# Mutations in a minibinder against a putative pre-16S rRNA nuclease

The target was the putative pre-16S rRNA nuclease of Chloroflexus aurantiacus.

Target sequence: MNDQIILALDVGERRIGVAISDADARIAAPLTTINAHPPERAIAQIVRLVQERGVSRVVVGLPLTMRGERGPQAEVVQRFADTLSSALSCPVEMFDERLTSVAAEQMLRNLGLKPAKIKAQIDQVAASIILQDYLDARRSNPNRSHELPHSSD

Starting binder sequence: SELKWAAIALKYLRRIARYLSEARAEARRGNIERARELMDRALELFDEMAEELAREGYEEDERATRELLSKVYAQRASLREEFARLVAAVRRR

Backbone model:
Amino acid sequence: MNDQIILALDVGERRIGVAISDADARIAAPLTTINAHPPERAIAQIVRLVQERGVSRVVVGLPLTMRGERGPQAEVVQRFADTLSSALSCPVEMFDERLTSVAAEQMLRNLGLKPAKIKAQIDQVAASIILQDYLDARRSNPNRSHELPHSSD
Amino acid sequence: SELKWAAIALKYLRRIARYLSEARAEARRGNIERARELMDRALELFDEMAEELAREGYEEDERATRELLSKVYAQRASLREEFARLVAAVRRR
């Protein structure tokens, strides 16, 4: 049976949050946190995780600005993902968190809860939030394929 | 505490926001049955959020928890009403 285990990465300045899905790609859970530096060691650890867990796809959160522009952090994350993709045999996909984050923060404010107070706690589970958003997006819009790969023979 | 509630709520609200966006898009395309299915899933997530907030909040501060849940249900009702108006508008065309 070819499992659909998906790994997600929240690439931060000092740490990378890692989440993993169940075999049916329905539920995301936090897995671990690894040091972002040196990046070669972080990539080796991720490659080992992918091999050990039978991961079929890696998703990397892309931190776009609220206007949809790639800032310096997004460029750093993109370069990390490119290097990781070269080291893996499974696909690596970038996932835009921007739109659901904006709407969710507005709804949170409507409840009288302030997002700024929860950032540290969100960072503990950020990769699992990214992965769950990704899994939900695939399920709600099954005709929308991820953008990139189309014939990379 | 307020921090715990915000973390719980945000976990659900990111998923809810996704389903609402897709439900609205499907409704505007005229796919009303699919739009309603997606809206129903968003409303189910509101209910799950309310249950978890209640479970985690009542032990610490019952009054503040009731106030929070009142806002959750008010927002749920408002979004359901907005969706119904969207569906009605699409069907008039």

All structures and binding effects described here were computed rather than measured.

## A6N, I16N and K71M

The first candidate combined binder mutations A6N and I16N in helix 1 with K71M in helix 3. The original residues touched target L113, M107 and L111, respectively. The candidate was predicted to bind worse and was dropped. No reliable pose emerged. Polar asparagines may have suited these hydrophobic neighbours poorly, but the mutations' effects could not be separated.

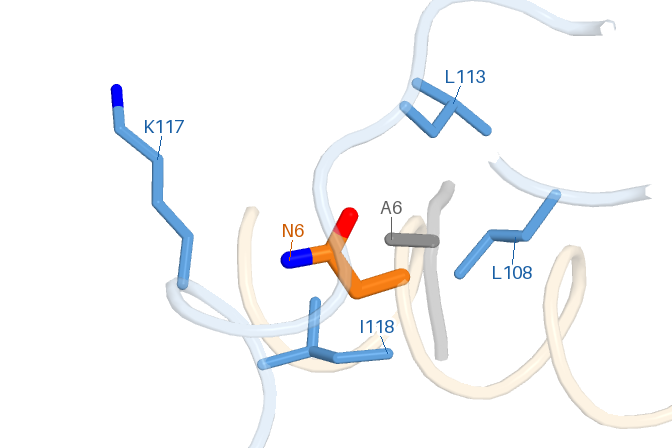
A6N laid onto the earlier pose, with the old side chain gray, the new one orange and target L108, L113, K117 and I118 blue. In every panel, a dashed line is a polar contact in that particular model; the text counts only contacts that most of the models share.

## E26K

E26K reversed the charge of a helix 1 residue that had no persistent target contact. The modelled interaction was essentially unchanged, and the starting design was retained. K26 also formed no lasting contact, which probably explained why its charge mattered little.

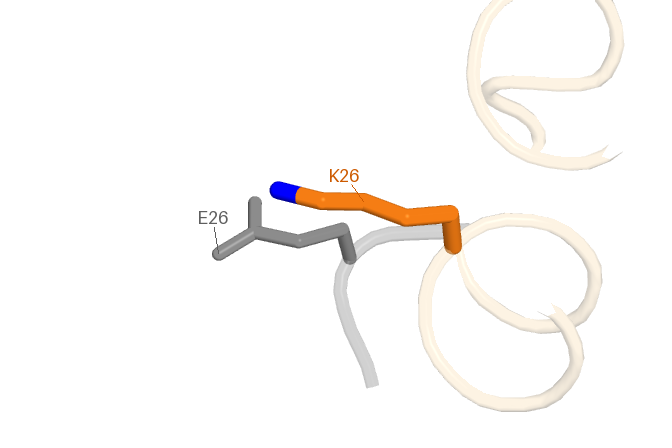
E26K, with no target residue near enough to draw.

## K71R

In helix 3, K71R replaced the lysine lying against target L111. The mutation was predicted to be tolerated, without benefit, and was not kept. R71 still touched L111 and hydrogen-bonded to its backbone. Losses elsewhere, including binder Y19 against target S140, may have offset the new bond.

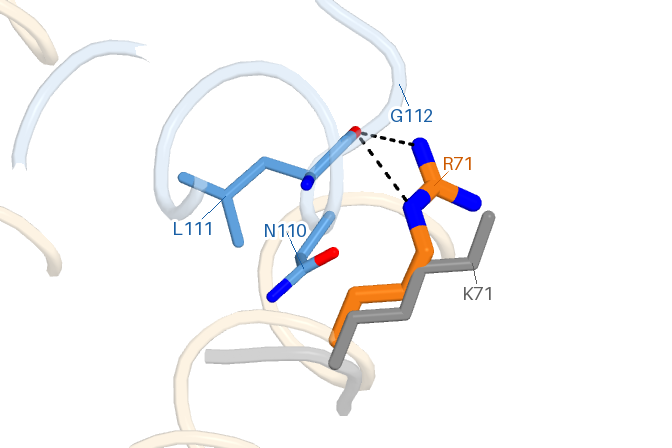
K71R with target N110, L111 and G112.

## L10M

L10M altered a helix 1 leucine that contacted target A104, I118 and I122. By the score, the candidate was level with the starting design, which stayed in place. M10 touched target A104, E105 and L108, while binder L3 and A6 lost target I118. The flexible methionine apparently traded contacts without improving the fit.

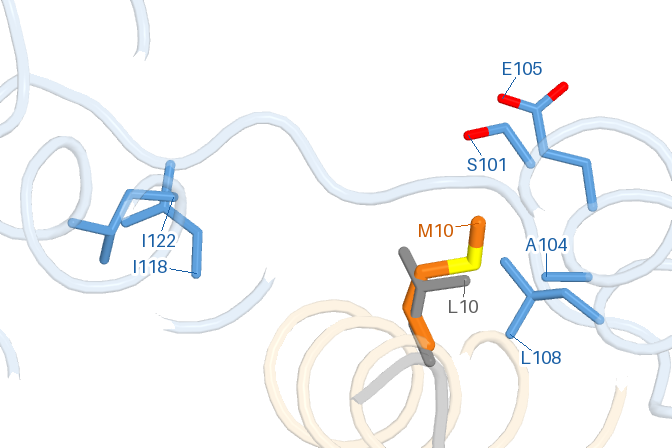
L10M with target S101, A104, E105, L108, I118 and I122.

## Q75E

Q75E made a helix 3 glutamine acidic. Q75 had rested on target M107 and hydrogen-bonded to its backbone. Predicted binding stayed about the same, and the mutation was set aside. E75 instead touched and hydrogen-bonded to target N110. Glutamate cannot donate to a backbone carbonyl but can accept from asparagine, so the exchange was plausibly even.

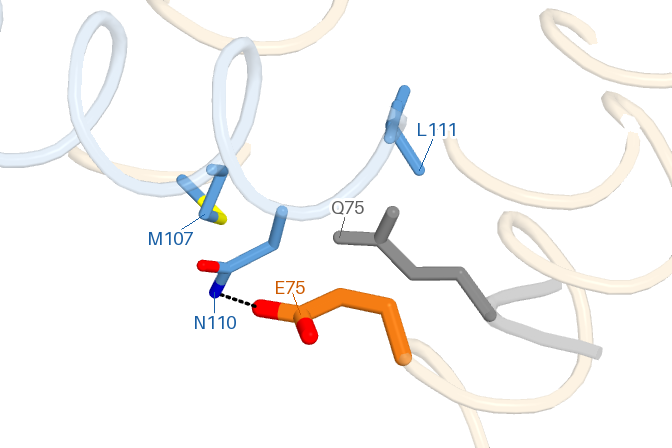
Q75E with target M107, N110 and L111.

## Y19E

Y19E removed a helix 1 aromatic ring that leaned on target S140. By the model, the candidate was about as likely to bind as before, and it was not adopted. E19 found no steady partner, suggesting that the S140 contact had contributed little.

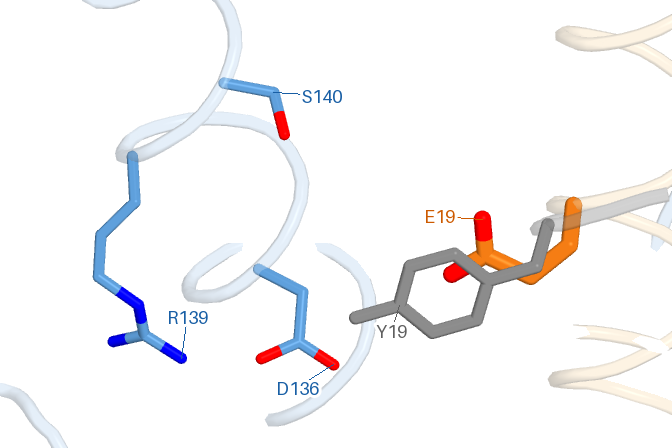
Y19E with target D136, R139 and S140.

## A6T, S21F and Q75M

This candidate joined A6T and S21F in helix 1 with Q75M in helix 3. Binder A6 had touched target L113 and I118, S21 had no stable partner, and Q75 had engaged target M107. The modelled interaction got stronger, making this the best design so far.

T6 met target L108 and I118, F21 reached L99, and M75 lay against M107 and L111. The salt bridge to target D133 passed from binder R14 to R18. Broader hydrophobic coverage was a likely cause, although this comparison isolated no single mutation.

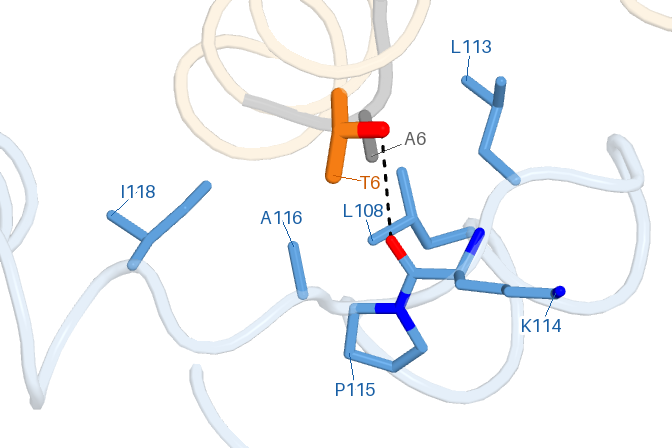
A6T with target L108, L113, K114, P115, A116 and I118.

## L10Y

L10Y put an aromatic ring in place of the leucine, which by then contacted target L108 and I129. The candidate was predicted to bind better and was carried forward. Y10 kept those neighbours and added A104 and I118, while binder R14 regained its salt bridge to target D133. The large, rigid ring probably spanned this nonpolar patch better than leucine or methionine.

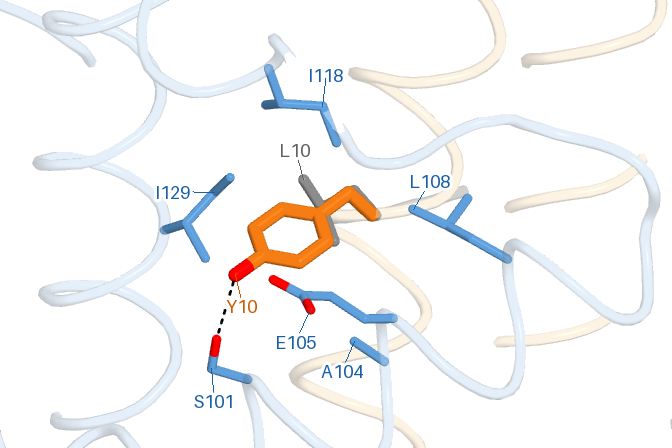
L10Y with target S101, A104, E105, L108, I118 and I129.

## L13H

One helical turn along, L13H replaced a leucine seated against target A104, M107 and L108. The mutation was predicted to be severely damaging and was rejected. H13 retained A104 and M107 but lost L108. Placing a polar imidazole among hydrophobic side chains probably cost hydration without supplying hydrogen bonds in return.

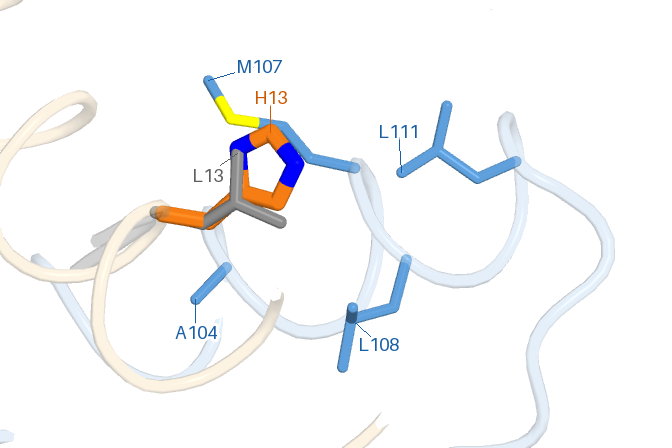
L13H with target A104, M107, L108 and L111.

## R14W and R18K

R14W and R18K changed neighbouring arginines on helix 1. R14 had formed salt bridges with target E97 and D133, hydrogen-bonded to T100, and touched S101, A104 and I129. R18 had paired with D133 and touched T100 and A137. The candidate was inferior by the score and was discarded.

W14 lay against target T100, S101 and I129, whereas K18 only grazed T100 and D133. Loss of the salt bridges was the likely cause, though neither mutation was tested alone.

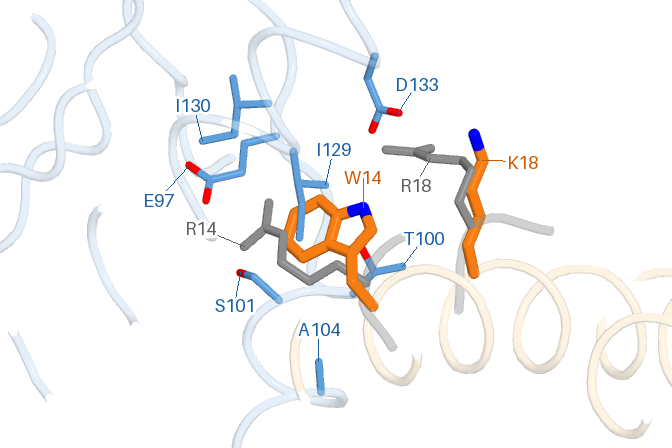
R14W and R18K with target E97, T100, S101, A104, I129, I130 and D133.

## Y10M

Y10M exchanged the tyrosine spanning target A104, L108, I118 and I129 for methionine. The modelled interaction got weaker, so Y10 stayed. M10 held only A104. This agreed with methionine's earlier failure to improve on leucine and suggested that the ring's breadth mattered.

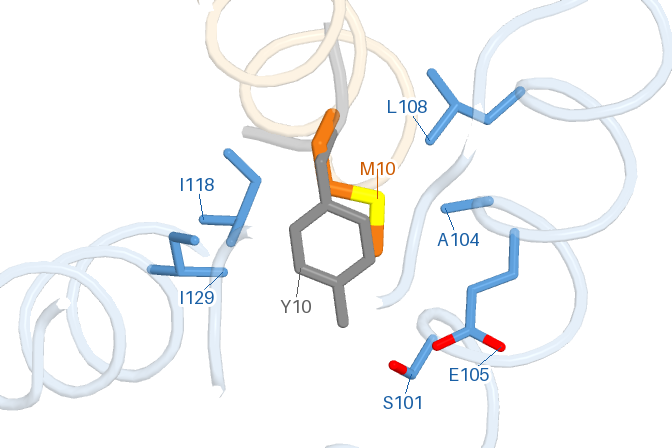
Y10M with target S101, A104, E105, L108, I118 and I129.

## L3K

Near the start of helix 1, L3K introduced a charge where leucine had touched target Q121. The candidate was far more likely to bind, by the model, and became the best design so far. K3 merely brushed target K117, I118 and Q121, so the contacts did not explain this large gain.

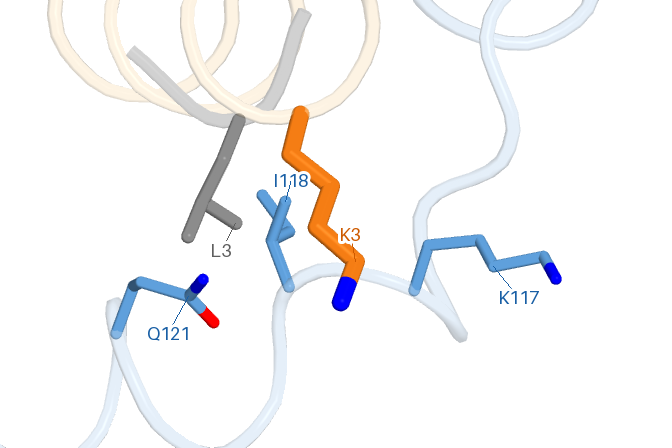
L3K with target K117, I118 and Q121.

## Y10L and R18K

Y10L restored the original leucine, alongside R18K. Binder Y10 had contacted target A104, L108, I118, I122 and I129. R18 had paired with target D133 and touched T100, D136 and A137, near the like charge of R144. Predicted binding was far worse, and neither mutation was kept.

The model could not place this binder reliably. Losing the ring and disturbing the salt bridge may both have contributed, in unknown proportions.

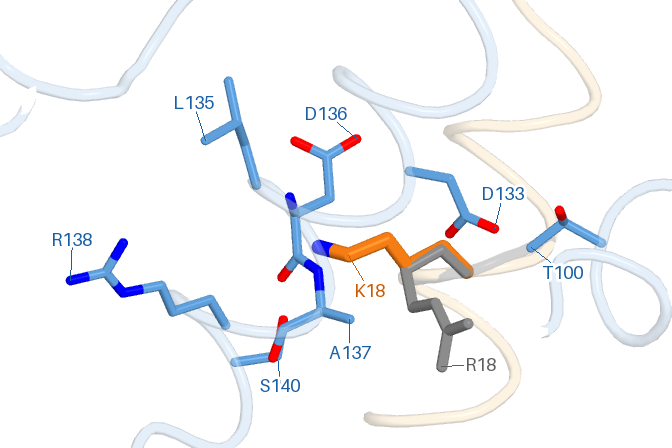
R18K laid onto the earlier pose, with target T100, D133, L135, D136, A137, R138 and S140.

## A7L and A9S

A7L and A9S replaced helix 1 alanines with only glancing contacts, A7 to target I118 and A9 to L108 and L113. Together they were predicted to be advantageous and were retained. L7 settled against target I118, Q121 and I122, and binder K3 now rested on I118, while S9 remained marginal. The longer reach of leucine seemed the likelier explanation, but no candidate separated the pair.

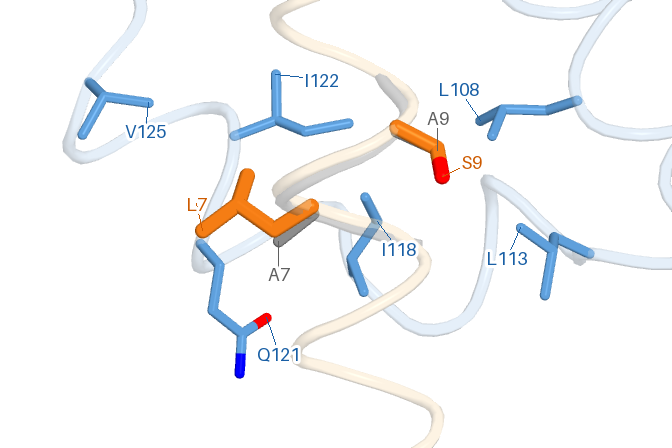
A7L and A9S with target L108, L113, I118, Q121, I122 and V125.

## F21Q

F21Q substituted a polar amide for the ring lying on target L99. The modelled interaction became much weaker, so F21 remained. Q21 only skimmed target L99, T100 and A103. Binder R14 lost its hydrogen bond to T100, A17 lost contact with T100, and L7 with I122. The ring therefore appeared to be a hydrophobic anchor that helped seat helix 1.

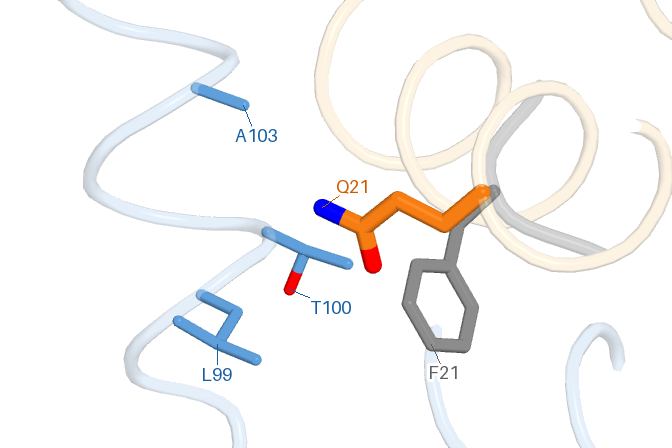
F21Q with target L99, T100 and A103.

## L3K, A6T, A7L, A9S, L10Y, S21F and Q75M combined

The best design overall carried these mutations. It was far superior to the starting design by the score, and its interface was predicted with confidence.

Final binder sequence: SEKKWTLISYKYLRRIARYLFEARAEARRGNIERARELMDRALELFDEMAEELAREGYEEDERATRELLSKVYAMRASLREEFARLVAAVRRR

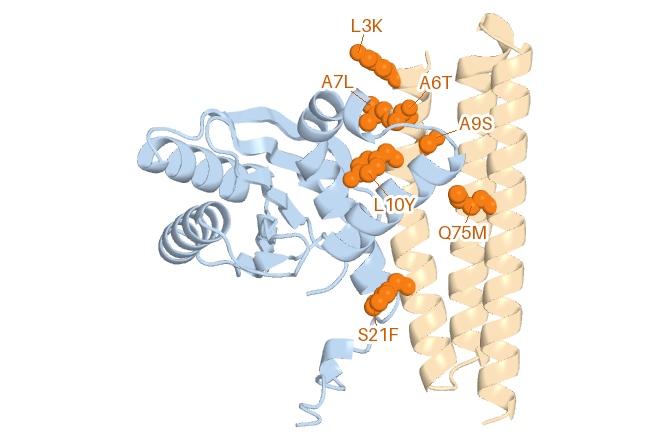
The final complex, with the target pale blue, the binder pale orange and side chains differing from the start as orange spheres.

## What the predictions favored

The predictions favored a binder whose helix 1 covered the target's nonpolar surface. The clearest preferences were tyrosine at position 10, leucine at 13 against target A104, M107 and L108, and phenylalanine at 21 against target L99. Binder T6, L7 and helix 3 M75 extended this coverage, although each was tested only alongside other mutations. Arginines at 14 and 18 complemented the acidic patch of target E97 and D133. Lysine was strongly preferred to leucine at binder position 3, for unclear reasons.

The charged substitutions tried at binder positions 19, 26, 71 and 75 made little predicted difference. The model disfavored polar replacements at 13 and 21, smaller aliphatic side chains at 10, and combinations that removed the salt-bridging arginines or set asparagines against hydrophobic target residues.